Shaping a nanobody against a Reichenbachiella glyoxalase

The target was a glyoxalase from Reichenbachiella, or possibly one domain of it. The site combined hydrophobic and charged residues from a helical stretch and the chain's C-terminal end.

Target sequence: MVELRPEIPVATTRRSGEAERFQNGIIRPIVKLQHELVMALVAKEKTFELAVVHAPNKEEYRNRIGIWLQKRPKIKNQLLGVIVGMMTLEELSGYHLHYNEYNKRIIQILVTRIADTLYKVVV

Starting nanobody (VHH): QVQLQESGGGLVQAGGSLRLSCAASGSISSMFFAGWYRQAPGKQREFVAISGTWMAKYAGSVKGRFTISRDNAKNTVYLQMNSLEPEDTAVYYCNVLTFTGGYWGQGTQVTVSA

This is the structural model for those sequences.
């Protein structure tokens, strides 16, 4: 593992970097870890199937997932909990410093991942 | 890691019926969507029917004649094809979308004679 250490990107600056580092270092790995659980929770929702079944393309499919989560705070908050629940206490403190922004980023990442995984062309 | 095996194709006279089956095996998570597509000689593959957990949808050309169903315990999807017409002649492909990816069967020939 140590001898396979990745090269650190030099493009990250302090001005652009804190939220991006949190997203890429904490949020995205947790989303990947929780992938199948997220898909199982989404796929069992009848309202999800109804929301996406008529989408004519992947862009519209993604848009409908976003709207579906906005209209369904119970499932939205459950998915957020699945991700946030895997954070350490130190990570959780960081998350709360920018709570609204990090929730938006988590939801955007989840919507894209759900669309990439569960998209089906029906036309 | 997932293999799909279609069966039930064959030769049938116009007005007849066939039932296609598609059994999924291997390292399968849950089937989310499962469906049928078909390709006639010289044409592009076209949608026939799809089943989710709660809904089914059909191409307009088969609505009322074809019925999709599934047995999640057996990881199997079915297509009941009634009132078959020569225009239904094609290779029928099963397609299954799981939580880890999409998979296609090798196809089964359906031939409807006049």
């Amino acid at each position: 593992m140590v001898e396979l250490r990745p090269e650190i990107p030099v493009a990250t600056t302090r001005r652009s970097g804190e939220a991006e580092r949190f997203q890429n270092g904490i949020i995205r790995p947790i989303v990947k870890l929780q992938h199948e659980l997220v898909m199982a929770l989404v796929a069992k929702e009848k309202t999800f199937e109804l929301a996406v079944v008529h989408a004519p393309n992947k862009e519209e499919y993604r848009n409908r997932i976003g709207i579906w989560l906005q209209k369904r705070p119970k499932i939205k908050n459950q998915l957020l909990g699945v991700i946030v629940g895997m954070m350490t206490l130190e990570e959780l403190s960081g998350y709360h410093l920018h709570y609204n922004e990090y929730n938006k980023r988590i939801i955007q990442i989840l919507v894209t991942r759900i669309a990439d995984t569960l998209y089906k062309v029906v036309v | 890691q997932v293999q799909l095996q279609e069966s039930g194709g064959g030769l049938v006279q116009a007005g007849g019926s066939l039932r296609l089956s598609c059994a999924a095996s291997g390292s399968i998570s849950s089937m989310f969507f499962a469906g049928w597509y078909r390709q006639a000689p010289g044409k592009q593959r076209e949608f026939v029917a799809i089943s989710g957990t709660w809904m089914a949808k059909y191409a307009g050309s088969v609505k009322g004649r074809f019925t999709i169903s599934r047995d999640n315990a057996k990881n199997t999807v079915y297509l009941q094809m009634n009132s078959l017409e020569p225009e239904d002649t094609a290779v029928y492909y099963c397609n299954v979308l799981t939580f880890t990816g999409g998979y296609w069967g090798q196809g089964t020939q359906v031939t409807v004679s006049a």

All structures and binding effects reported here are predictions, not measurements. Numbering runs sequentially along each chain, and every replacement was made in the binder, starting from the running best.

1. The candidate with arginine in place of Met55 and glutamine in place of Lys57, both in CDR2, behaved in the model as a severely compromised binder. Met55 had lain against target Glu49 and Val53, while Lys57 had hydrogen-bonded to target His54. No reliable complex emerged, leaving the responsible replacement unidentified.

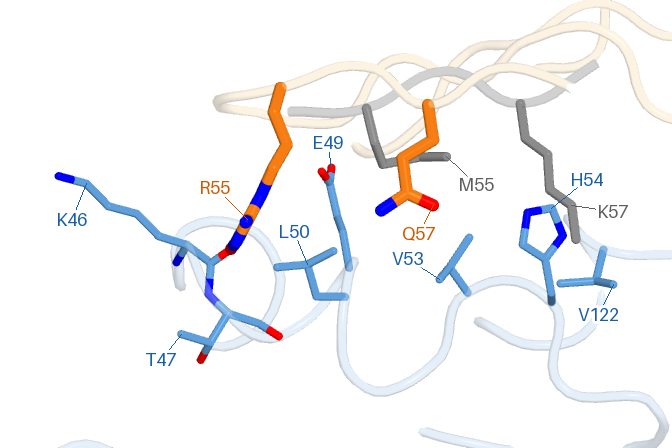
Arg55 and Gln57 near target Glu49, Val53 and His54, with old side chains gray, new ones orange and target residues blue. Each close-up shows one of several predicted models, with close polar atoms joined by dashes; the text goes by what most predictions agree on, which may be fewer bonds.

2. With asparagine in place of Thr53 and phenylalanine in place of Trp54, predicted binding was superior to that of the running best. Asn53 gave up one of threonine's hydrogen bonds to target Glu49 but bonded to the target's Ala43 backbone. Phe54 kept tryptophan's contacts and added target Lys44 and Glu45, perhaps fitting their aliphatic stems better. Both replacements were carried forward.

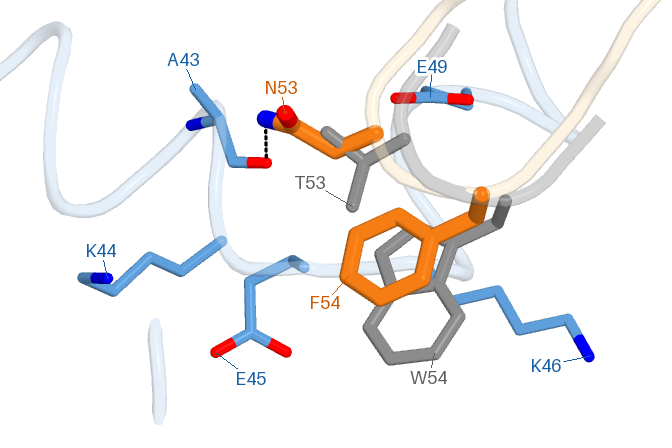
Asn53 and Phe54 beside target Ala43 to Lys46 and Glu49.

3. Per the model, lysine in place of Gly52 probably impaired recognition severely. Glycine had only grazed target Glu49, and the candidate found no dependable pose. Despite the complementary charge, there was presumably too little room for a long side chain.

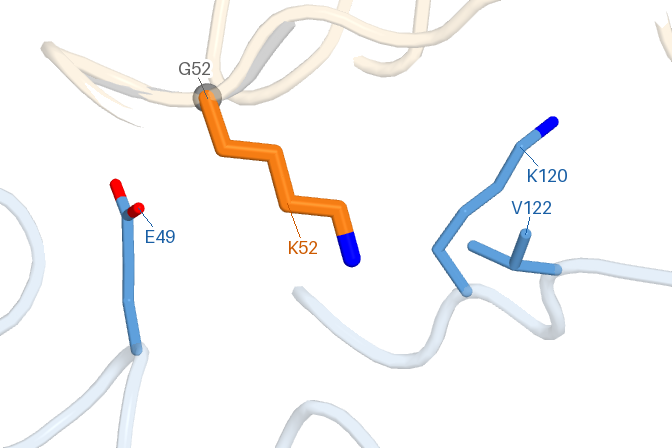
Lys52, overlaid on the earlier pose, near target Glu49, Lys120 and Val122.

4. In CDR3, valine in place of Leu97 and tyrosine in place of Phe99 boosted predicted binding. Val97 kept target Leu118 but released Lys120, while Tyr99 still covered target Met39, Ala40 and Ala43 but left Leu118. Framework Tyr37 and Trp104 gained target Val121 as contacts with Val122 disappeared, suggesting a favorable shift along the target's tail. The pair was retained.

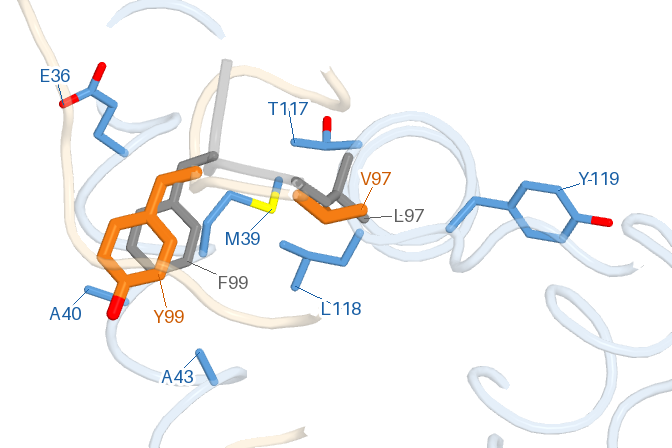
Val97 and Tyr99 with target Met39, Ala40, Ala43 and Leu118.

5. The candidate with leucine in place of Phe32 and alanine in place of Phe54 was modelled as a much poorer binder. The CDR1 ring at 32 had contacted target Ala43, Phe48, Glu49 and Leu118, and Phe54 had covered target Lys44 and Lys46. The complex became uncertain, possibly because too much nonpolar surface was removed.

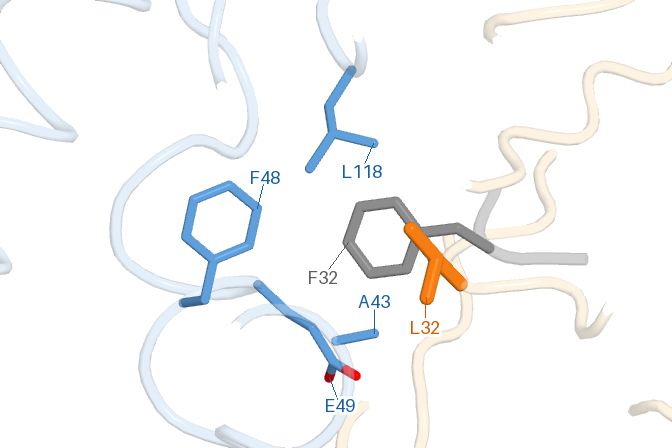
Leu32 near target Ala43, Phe48, Glu49 and Leu118.

6. With aspartate in place of Phe33 and threonine in place of Tyr99, computed binding was far inferior, with no trustworthy pose. Phe33 had rested against target Glu49, Val52 and Lys120, and Tyr99 against the helix around target Met39. Short polar side chains probably could not cover these surfaces, and aspartate may have repelled Glu49.

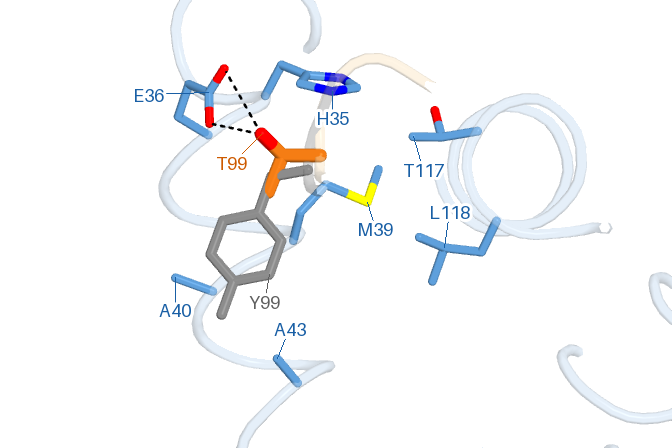
Thr99 near target His35, Met39, Ala40 and Ala43.

7. According to the model, valine in place of Phe32 probably enhanced recognition. Valine kept target Ala43 and Leu118 while giving up Phe48 and Glu49. Binder Phe33 took over the Phe48 contact, and Phe54 reached target Glu45, so the compact side chain may have let its neighbors settle. This candidate became the running best.

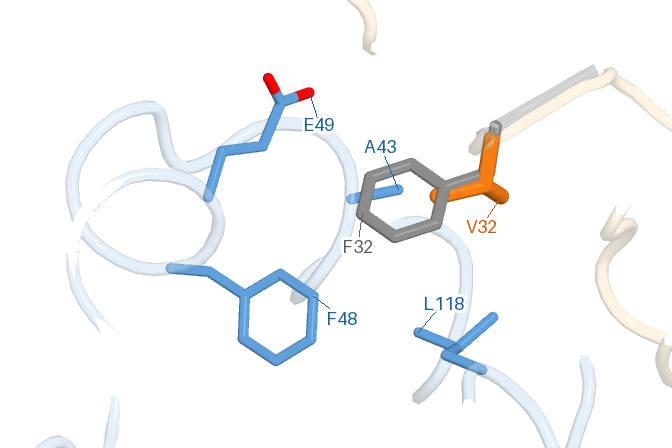
Val32 with target Ala43, Phe48, Glu49 and Leu118.

8. Aspartate in place of Asn53 and glutamate in place of Phe54 sharply reduced predicted binding. Backbone hydrogen bonds to target Glu49 survived, but Glu54 touched only Lys46 of the target side chains that the ring had covered. Lost packing and added negative charge near target Glu45 and Glu49 were both plausible causes.

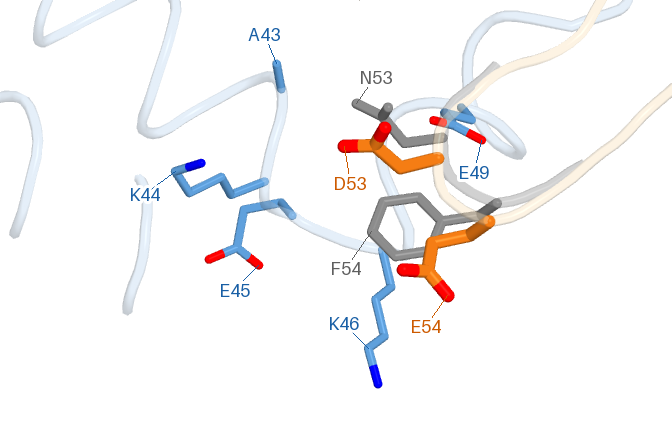
Asp53 and Glu54 near target Lys44, Glu45, Lys46 and Glu49.

9. The candidate with leucine in place of Phe33 and phenylalanine in place of Tyr99 behaved computationally as a badly compromised binder. Leu33 lost target Phe48 and Glu49 and merely brushed Leu118 and Lys120. Phe99 preserved tyrosine's contacts and added target Glu36. That pointed toward position 33, although the replacements were not separated.

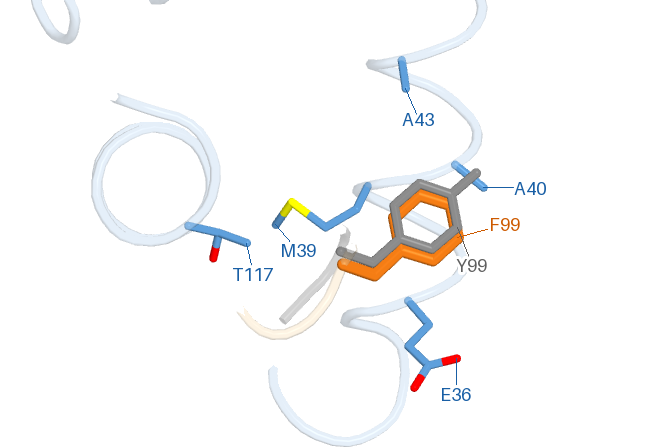
Phe99 beside target Glu36, Met39 and Ala40.

10. With tyrosine in place of Phe54 and alanine in place of Val97, predicted binding was essentially indistinguishable from that of the running best. Tyr54 hydrogen-bonded to the target's Lys44 backbone but lost Glu45. Ala97 touched target Leu118 and Lys120, while binder Phe33 left Lys120. Gains and losses may have cancelled, and neither replacement was kept.

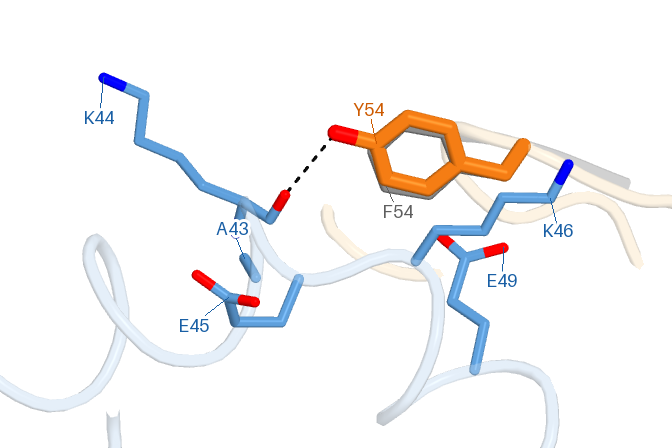
Tyr54 alongside target Lys44, Glu45, Lys46 and Glu49.

11. Per the model, aspartate in place of Gly52 and histidine in place of Tyr99 probably impaired recognition greatly. No credible arrangement was found. Aspartate would have brought bulk and like charge beside target Glu49, while histidine offered a smaller, more polar ring to target Met39 and Ala40.

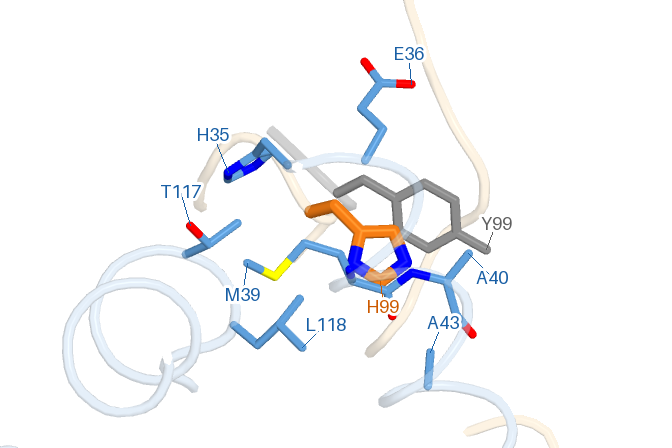
His99, superimposed on the earlier pose, near target His35, Met39 and Ala40.

12. Alanine in place of Gly52 and tyrosine in place of Lys57 strengthened computed binding. Ala52 made firm contact with target Glu49, which glycine had only skimmed. Tyr57 traded lysine's hydrogen bond to target His54 for one to Glu49 and lay against Glu49, Val53 and His54. Binder Phe33 lost target Phe48 and Glu49, but the closer CDR2 fit apparently outweighed this. Both replacements were adopted.

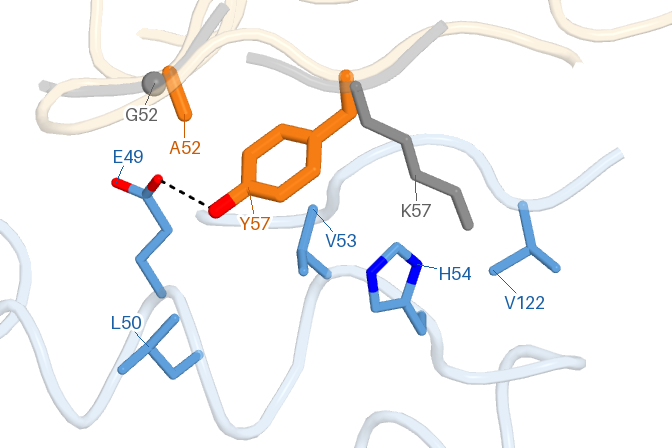
Ala52 and Tyr57 with target Glu49, Val53 and His54.

13. The candidate with serine in place of Gly101, in CDR3, was predicted to be a far weaker binder. Glycine had lightly touched target Thr117, whereas serine made no lasting contact. Binder Tyr37 and Trp104 lost their packing against target Val121. Local contacts explained little, though the loop may have needed glycine's backbone freedom.

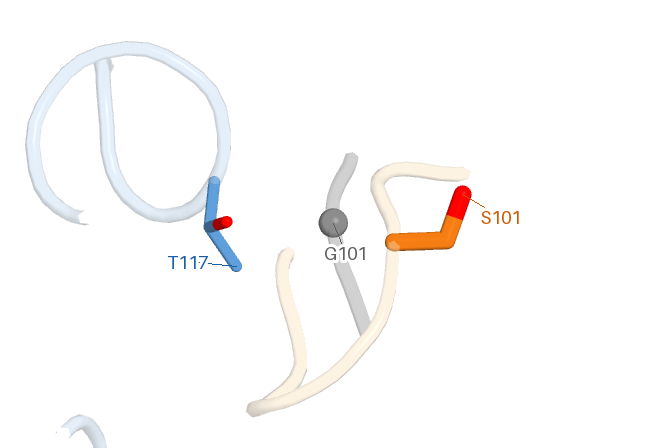
Ser101 and target Thr117.

14. With leucine in place of both Ala52 and Gly101, modelled binding was greatly inferior, and the pose was unresolved. Leucine may have crowded target Glu49 where alanine had fitted, or disturbed CDR3 near target Thr117. Both readings agreed with earlier candidates.

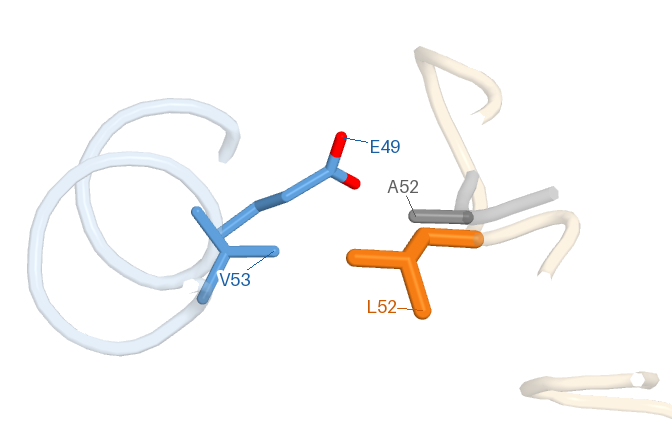
Leu52 near target Glu49 and Val53.

15. In the model, alanine in place of Val32 and phenylalanine in place of Tyr57 probably impaired recognition heavily. The complex could not be placed with confidence. Alanine offered less surface to target Ala43 and Leu118, and phenylalanine lacked a hydroxyl to offer target Glu49. Either loss could have mattered.

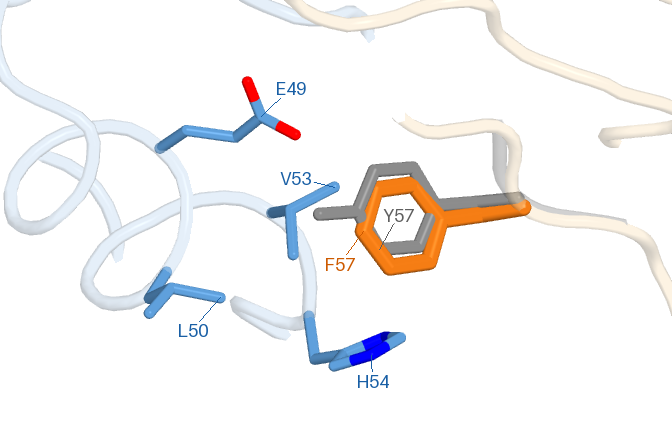
Phe57, laid onto the earlier pose, near target Glu49, Val53 and His54.

16. Lysine in place of Tyr57 and leucine in place of Thr98 reduced predicted binding. Lys57 restored the hydrogen bond to target His54 but gave up tyrosine's packing and its bond to Glu49. Leu98, like threonine, only grazed target Thr117 and Leu118, making position 57 the likelier cause. Neither replacement was retained.

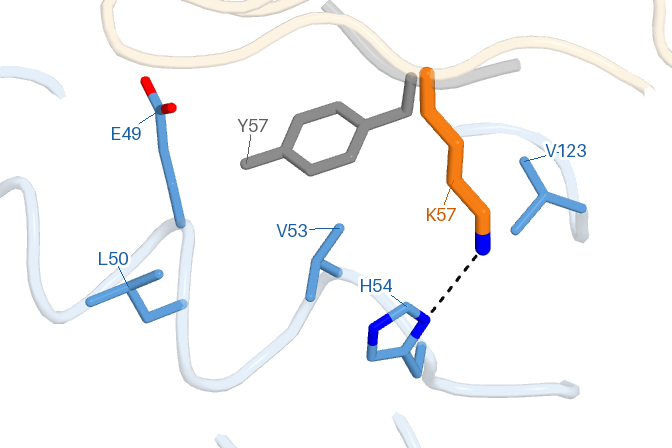
Lys57 near target Glu49, Val53 and His54.

The best design overall was candidate 12, with a confidently modelled interface and far better predicted binding than the starting nanobody. It carried Val32, Ala52, Asn53, Phe54, Tyr57, Val97 and Tyr99.

Final sequence: QVQLQESGGGLVQAGGSLRLSCAASGSISSMVFAGWYRQAPGKQREFVAISANFMAYYAGSVKGRFTISRDNAKNTVYLQMNSLEPEDTAVYYCNVVTYTGGYWGQGTQVTVSA

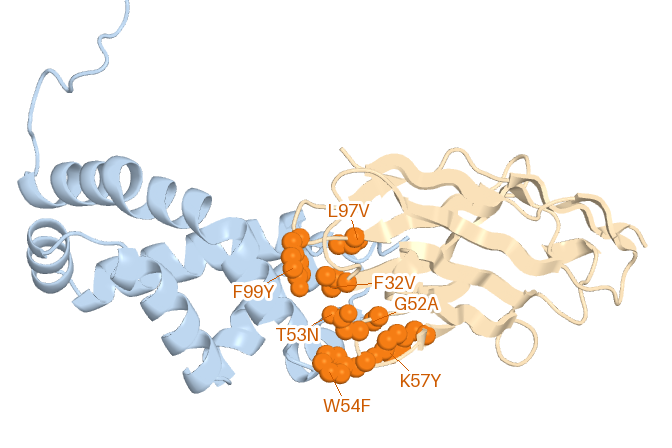
The whole final complex, with the target pale blue, the binder pale orange and side chains differing from the start as orange spheres.

The predictions favored a CDR2 fitted around target Glu49, with backbone hydrogen bonds from binder positions 53 to 55. They preferred a very small residue at 52, a neutral polar one at 53, phenylalanine or tyrosine at 54 over target Lys44 and Lys46, and tyrosine at 57 against target Glu49, Val53 and His54.

Elsewhere, they favored valine at 32 and a small aliphatic residue at 97 against target Leu118, phenylalanine at 33 beside target Lys120, and a large aromatic at 99 over target Met39 and Ala40. Framework Tyr37 and Trp104 held target Val121, and glycine remained the choice at 101.

The predictions argued against bulk at 52 or 101, acidic side chains near target Glu49, and smaller or more polar substitutes for the rings at 33, 54 and 99. Only lysine at 52, valine at 32 and serine at 101 were tried alone, so the other preferences were inferred from pairs.